# Tuning a minibinder against 2-aminomuconate deaminase

Target, 2-aminomuconate deaminase: MAQDRHIITEKAPIAVGAYPHANIVGDLIFVSGIGPRHPKTNEIVGGPICDGDGNPLDYDIKAQTRQVIENIKAILEEAGSSLNNVVDCLCFLVDMERDFTGYNEIYAEYFTDIMAARTTVSVKALPTNIAVELKVIAKMTQG

Starting minibinder, 76 residues: MRKFRVLSMADIILEDKDGNDRPVQLLHVRDDDGEQAHALRDEDGKLYLLRASAFKYDADKNAFKLDEDAELEELN

In silico complex, binder last:
């Protein structure tokens, strides 16, 4: 039976836009764009890409990427699934030249054995001062 | 595709061909036939189909980037 559900959990940061962390549609979980904010403090783990005046900062892309994936993990576990069920990842990078290698190192740490399809896309910016964001699609653990 | 259901979304900012920042929503959608696609919804609510041809592959990064010269098909 296909039953649509919205997933919102305190174990992941509050969504920036007016949409849920994920929608369950049929046997798939569609996760909206998730950034690197810490779910408890709402701070950007790894630091923001610029300060309040727009001056660039030396942020930690690896820390940002790790927090993004941990936030997605929490959302999937709230839905009764796991990172092992991820089948597709769409990643947004603000600074592909600076950040791809560090991002990819952390991504591989989590996803090498999962074999999800992945697309990495360059964007001009994200709504907050973050360098990386992911959207994923995962299977429910029960078919 | 006049009717679609939004499965998920992300707010992103793209640069248009004139160099202006454009806040858009990247939508993952499904139509009545079950076909899925990605679309961009601009600040005026207009929808544009996002085809694979809108991306360039960067082999050095094993990654894609949006082709700023790509012409996007407006959905009606």
């Amino acid at each position: 039976m296909a039953q649509d559900r919205h997933i919102i959990t305190e174990k992941a940061p509050i969504a920036v836009g007016a949409y849920p962390h994920a929608n369950i549609v049929g046997d798939l979980i569609f996760v909206s764009g998730i950034g690197p904010r810490h779910p408890k403090t709402n701070e950007i783990v790894g630091g923001p890409i610029c300060d309040g005046d727009g001056n660039p900062l030396d942020y930690d892309i690896k820390a940002q990427t790790r927090q993004v994936i941990e936030n997605i993990k929490a959302i999937l576990e709230e839905a009764g699934s796991s990172l092992n069920n991820v089948v597709d990842c769409l990643c947004f990078l603000v600074d592909m030249e600076r950040d791809f290698t560090g991002y990819n190192e952390i991504y591989a740490e989590y996803f090498t054995d999962i074999m999800a399809a992945r697309t990495t896309v360059s964007v001009k910016a994200l709504p907050t001062n973050i360098a990386v964001e992911l959207k994923v699609i995962a299977k429910m653990t029960q078919g | 595709m006049r009717k679609f259901r939004v499965l998920s979304m992300a707010d992103i900012i793209l640069e248009d061909k004139d160099g202006n920042d454009r806040p858009v929503q990247l939508l993952h959608v499904r139509d009545d036939d079950g076909e899925q696609a990605h679309a961009l919804r601009d600040e005026d609510g207009k929808l544009y189909l996002l085809r694979a041809s809108a991306f360039k592959y960067d082999a050095d990064k094993n990654a894609f980037k949006l082709d700023e010269d790509a012409e996007l098909e407006e959905l009606n």

The site spanned the target's β-strands and neighbouring loops. It offered the nonpolar side chains of F30, L90, F92, V123 and L126, the charges of K124 and K135, and a helix bearing M96, E97 and F100. The binder's first strand lay across this surface, while its sixth paired with the target backbone at T120 and S122.

All structures and binding effects here were computed from models, not measured. Each round was compared with the baseline, the best design up to that point.

## Round 1: L14Y

With L14Y in its first strand, the binder was predicted to hold the target about as tightly. Leucine had rested against target V123, whereas tyrosine only grazed target K124. Binder L26 gained a contact with target K135, perhaps offsetting the loss. The swap was not kept.

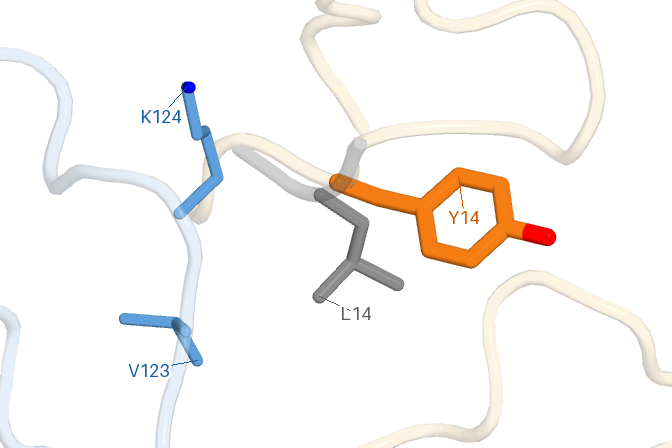
L14Y beside target V123 and K124, with the old side chain gray, the new one orange and target residues blue. Dashes in these pictures mark polar contacts in a single prediction; some don't hold up in repeat predictions, and the text doesn't count them.

## Round 2: L14Q

Predicted binding deteriorated after L14Q. Polar glutamine replaced the leucine against target V123, and the binder could no longer be placed reliably, leaving no new contacts to interpret. The baseline stood.

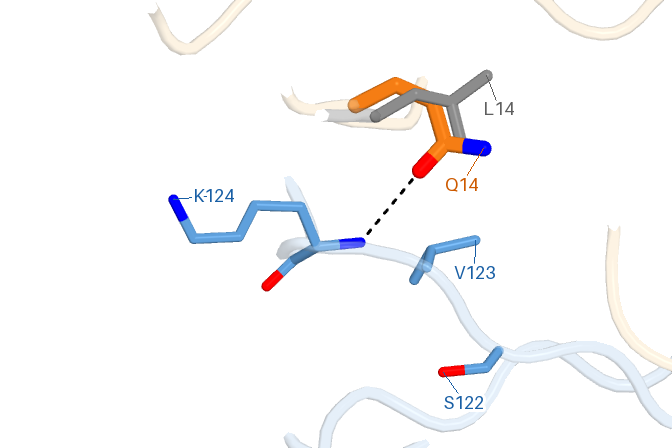
L14Q near target S122, V123 and K124.

## Round 3: I13V

The I13V variant, modelled with the target, seemed no different as a binder. This first-strand residue retained its backbone hydrogen bonds and packing with target K124 and A125. Both side chains are β-branched and suit strands, which probably explained the tolerance. Isoleucine stayed.

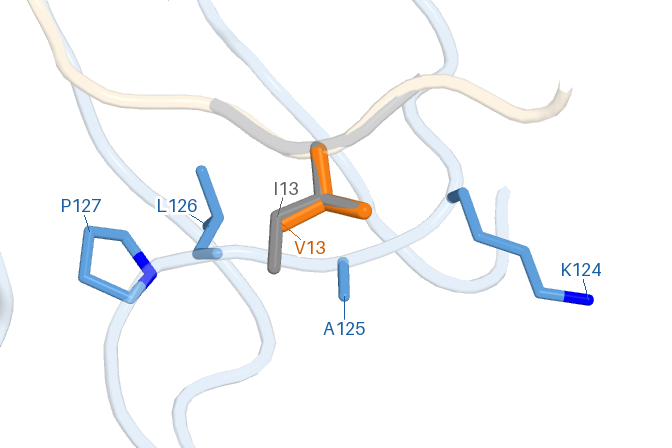
I13V alongside target K124, A125, L126 and P127.

## Round 4: S8Q and M9F

After the first-strand swaps S8Q and M9F, computed affinity held. Glutamine preserved serine's contacts with target F30 and K135 and added hydrogen bonds to the target backbone at V31 and V136. Phenylalanine, like methionine, met target Y19, and also leaned on target S32. Binder A10, however, lost contact with target K135. The extra interactions brought no net predicted gain, and neither swap was kept.

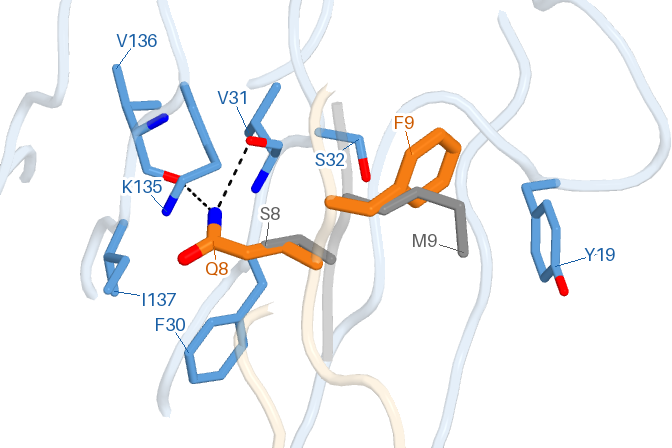
S8Q and M9F among target Y19, F30, V31, S32, K135 and V136.

## Round 5: R30N

With R30N in the second strand, the modelled binder appeared to bind just as tightly. Arginine had only brushed target V25, and the shorter asparagine made no lasting contact, so there was probably little to lose. The baseline was unchanged.

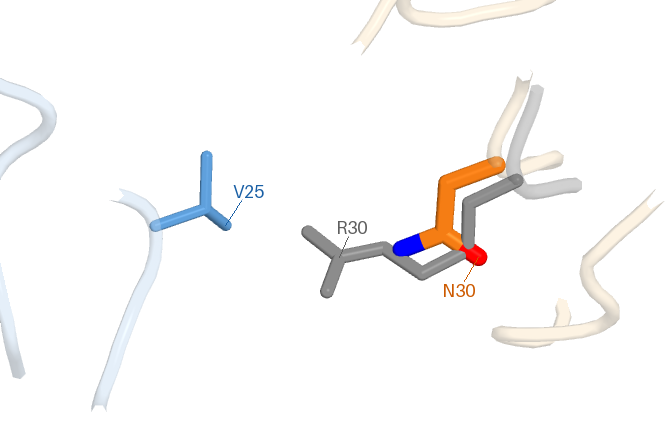
R30N near target V25.

## Round 6: D11E and A63G

Predicted binding remained comparable after D11E and A63G. In the first strand, glutamate preserved aspartate's charge and its contact with target P127. In the sixth, glycine gave up alanine's contact with target M96. Neither swap was carried forward.

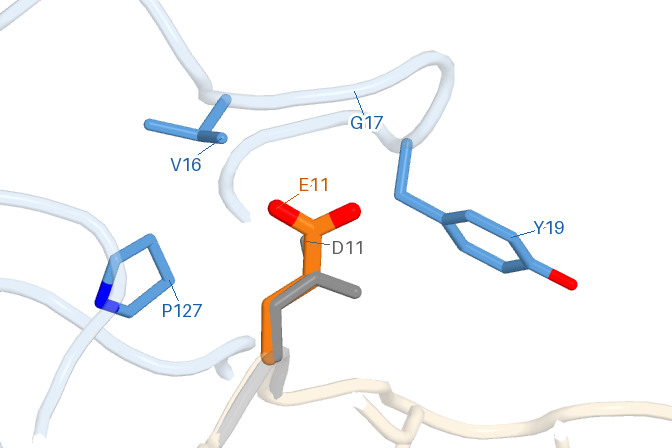
D11E with target V16, G17, Y19 and P127.

## Round 7: L26Y

The modelled L26Y variant was seemingly a stronger binder. From the second strand, leucine had touched target F92, while tyrosine reached both F92 and L90. Its larger ring plausibly covered this nonpolar patch more fully. Although binder D21 lost its packing against target K124, the variant became the baseline.

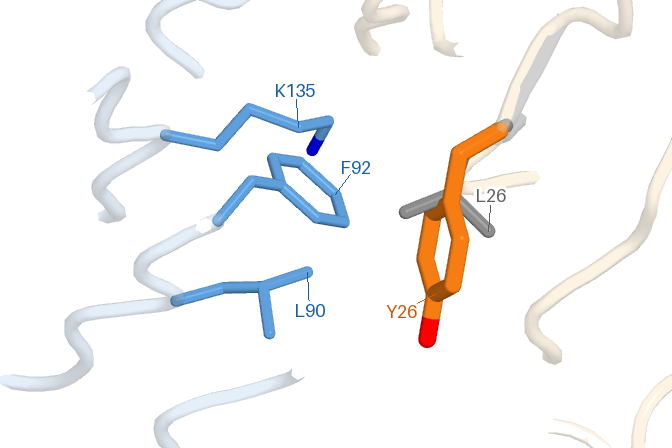
L26Y beside target L90, F92 and K135.

## Round 8: I12M

As a result of I12M, predicted affinity decreased. The first-strand isoleucine had nestled among target F92, V123 and L126, but methionine retained only F92. Binder D21 regained its packing with target K124, yet the compact, branched side chain apparently mattered more. The swap was dropped.

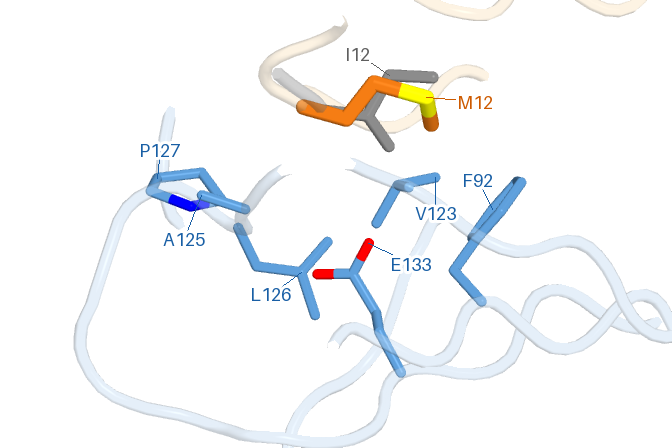
I12M among target F92, V123 and L126.

## Round 9: I12M and F64M

With I12M and F64M, the binder was predicted to bind far less tightly, and no dependable bound arrangement emerged. In the sixth strand, F64 had lain against target T119 and hydrogen-bonded to the target backbone at S122. The decline exceeded that for I12M alone, suggesting that the aromatic ring helped seat this strand. Both swaps were discarded.

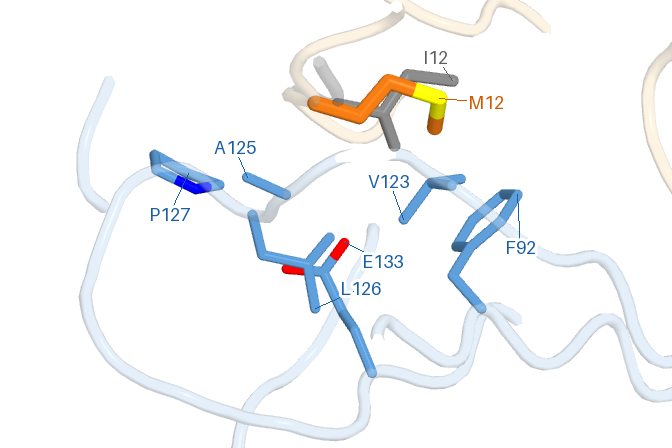
I12M with target F92, V123, L126 and P127.

## Round 10: I12M and A37H

Computed binding deteriorated after I12M and A37H. Methionine again lost target V123 and L126, while third-strand position 37 made no persistent contact as either residue. Binder H28 gained a hydrogen bond to target K135 and packing with target I137, but these apparently could not compensate. The baseline remained.

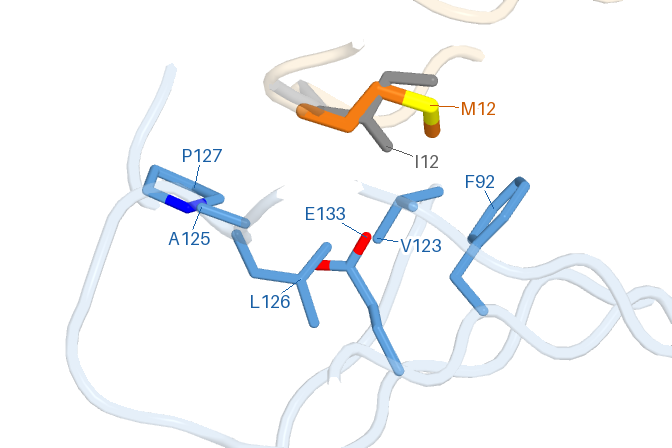
I12M near target F92, V123, A125 and L126.

## Round 11: I13V and L14P

The variant with I13V and L14P was modelled as a weaker binder. Valine kept the backbone hydrogen bonds but stopped packing against target K124. Proline lost leucine's contact with target V123, and binder E15 lost its salt bridge to target K124. Proline suits strands poorly and I13V alone had been tolerated, making L14P the likelier cause. Neither was kept.

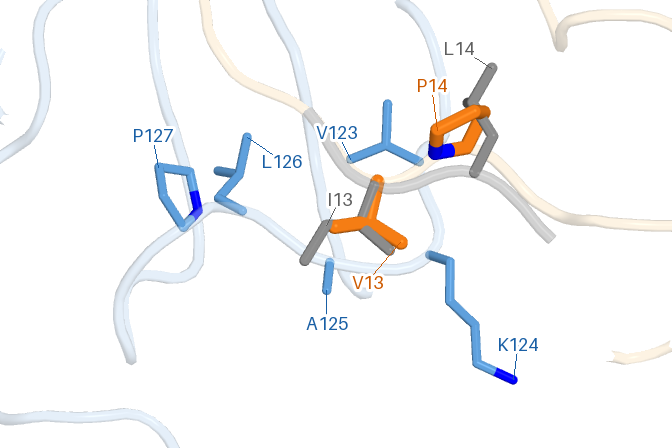
I13V and L14P along target residues V123 to P127.

## Round 12: L14R and E15Q

As a result of L14R and E15Q, predicted affinity increased greatly. Both new first-strand residues only skimmed target K124, giving up leucine's contact with target V123 and glutamate's salt bridge to K124. Binder I13 gained packing with target L126 but lost a backbone hydrogen bond to target K124, against which binder D21 settled again.

These contacts did not readily explain so large a gain, and neither swap was tested alone. Both entered the baseline.

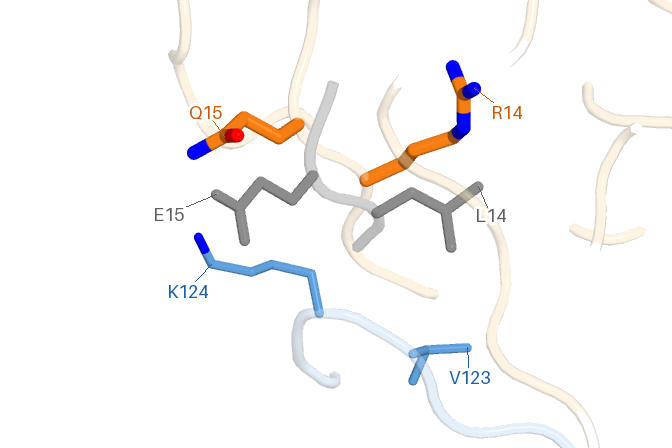
L14R and E15Q beside target V123 and K124.

## Round 13: K61I and K65A

With K61I and K65A, the binder was expected to bind less tightly. Its loop residue K61 had touched target M96, E97 and F100, forming a salt bridge with E97. Isoleucine lost both the bridge and F100. In the sixth strand, alanine still met target S122, but binder I12 and A63 lost target V123 and T120, respectively. The missing charge pair may have contributed, though the swaps were not separated. Both lysines stayed.

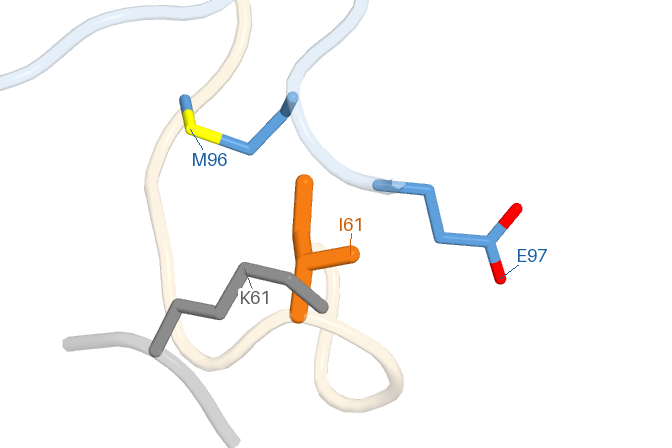
K61I near target M96 and E97, with the old binder laid onto the new pose.

## Round 14: D11E and N62K

Predicted binding deteriorated sharply after D11E and N62K, and the binder's placement became uncertain. D11 had touched target P127, while sixth-strand N62 had no stable target contact. The earlier tolerance of D11E cast suspicion on N62K, but the background differed and the contacts offered no explanation. Both were dropped.

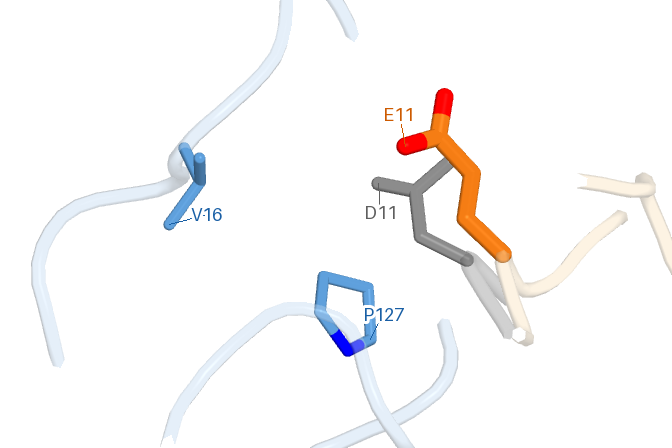
D11E near target V16 and P127.

## Round 15: K65M

The K65M variant was modelled as a much weaker binder. The sixth-strand lysine had rested on target S122, and methionine yielded no trustworthy complex. Both replacements tried here removed a positive charge and accompanied a decline, so that charge may have mattered, although no salt bridge was seen. Lysine was retained.

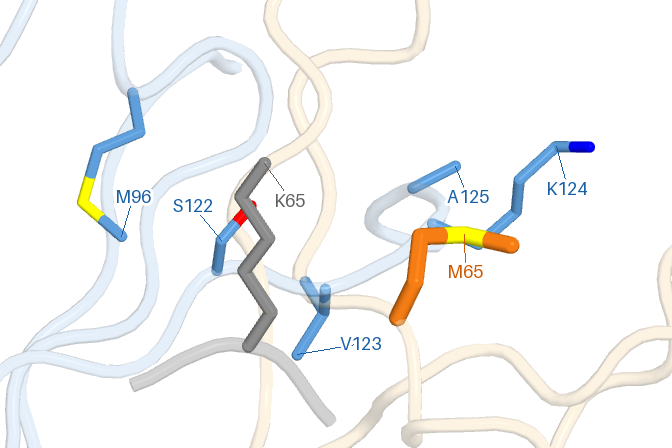
K65M near target M96, S122 and V123, with the variant laid onto the earlier design's pose.

## Round 16: L7Y and K61D

As a result of L7Y and K61D, computed affinity fell steeply, leaving no reliable picture of the complex. First-strand L7 had fitted against target V25 and F30, where tyrosine may have been too bulky. Aspartate at binder position 61 could have repelled target E97. Either might have been responsible, and neither was kept.

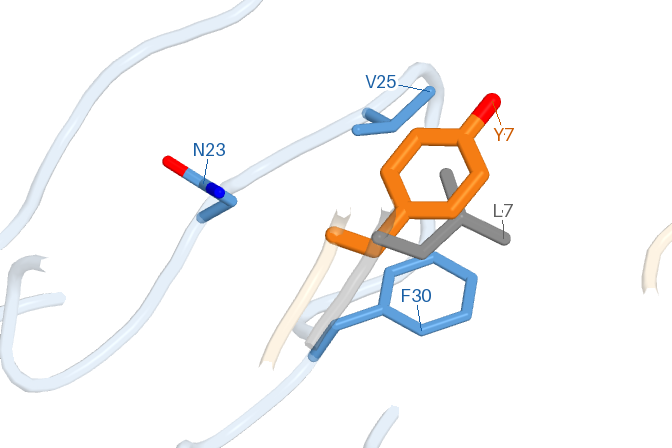
L7Y beside target N23, V25 and F30.

## Round 17: R5L and F64Y

With R5L and F64Y, the binder was predicted to bind more tightly. In the first strand, leucine surrendered arginine's salt bridge to target D4 and found no regular partner. In the sixth, tyrosine preserved the packing with target T119 and the backbone hydrogen bonds to target T120 and S122. The contacts did not reveal the source of the gain. Both swaps joined the baseline.

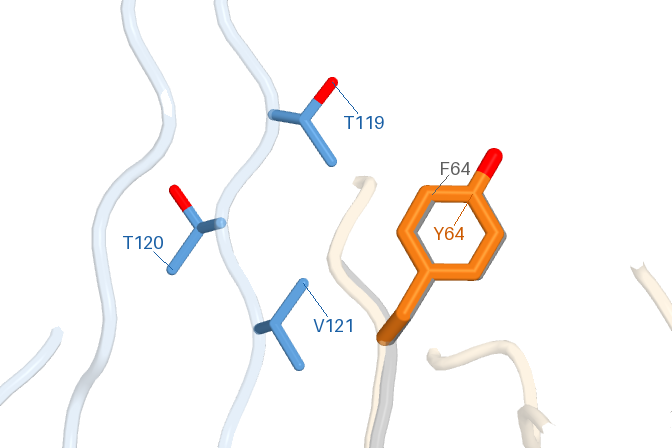
F64Y alongside target T119, T120 and V121.

## Round 18: M9V and I13V

Predicted binding deteriorated severely after M9V and I13V. Binder V9 retained methionine's contact with target Y19 and the backbone's hydrogen bonds to target S32 and G33, while binder V13 lost target P127. Shortening both first-strand side chains may have loosened the fit, but these modest changes hardly accounted for the size of the decline. The baseline stood.

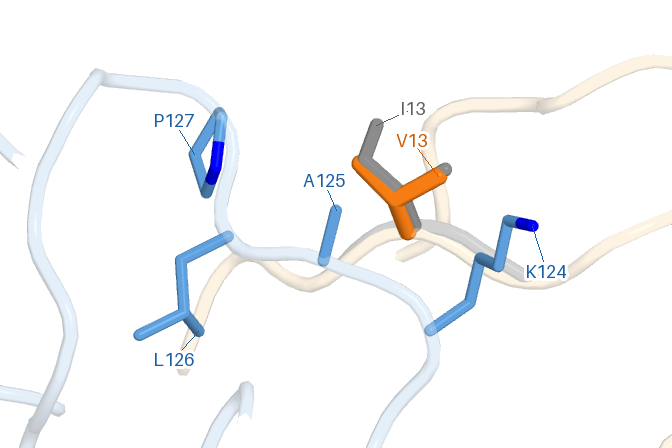
I13V beside target K124, A125, L126 and P127.

## The final design and what the target favored

The best design came from round 17. It carried R5L, L14R, E15Q, L26Y and F64Y, and was predicted to bind far better than the starting design.

Final sequence: MRKFLVLSMADIIRQDKDGNDRPVQYLHVRDDDGEQAHALRDEDGKLYLLRASAFKYDADKNAYKLDEDAELEELN

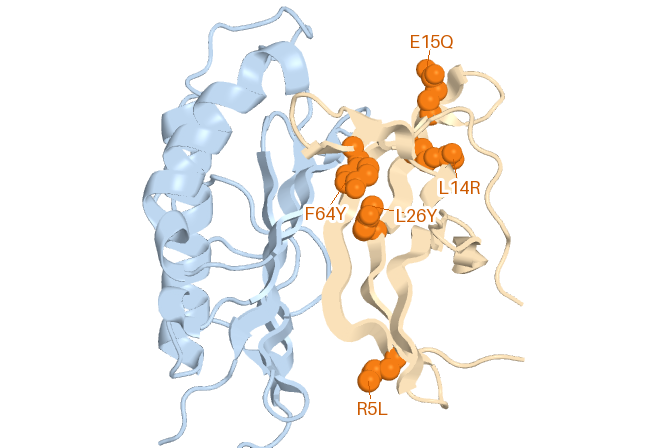
The whole final complex, with the target pale blue, the binder pale orange and side chains that differ from the start as orange spheres.

The predictions favored a binder anchored by backbone hydrogen bonds, from positions 7, 9 and 13 to target N23, S32, G33 and A125, and from positions 64 and 66 to target T120 and S122. Around these, they favored nonpolar side chains of suitable shape: leucine at 7 against target V25 and F30, isoleucine at 12 among target F92, V123 and L126, tyrosine at 26 over target L90 and F92, and an aromatic ring at 64 against target T119.

Lysine was preferred at binder position 61, opposite target E97, and at 65. The binder's R14 with Q15, and L5 with Y64, were favored as pairs, for reasons the contacts left open. The models argued against methionine at binder positions 12, 64 or 65 and, less certainly because the swaps came in pairs, against proline at 14, tyrosine at 7, an acid at 61, lysine at 62, or shortening 9 and 13 together.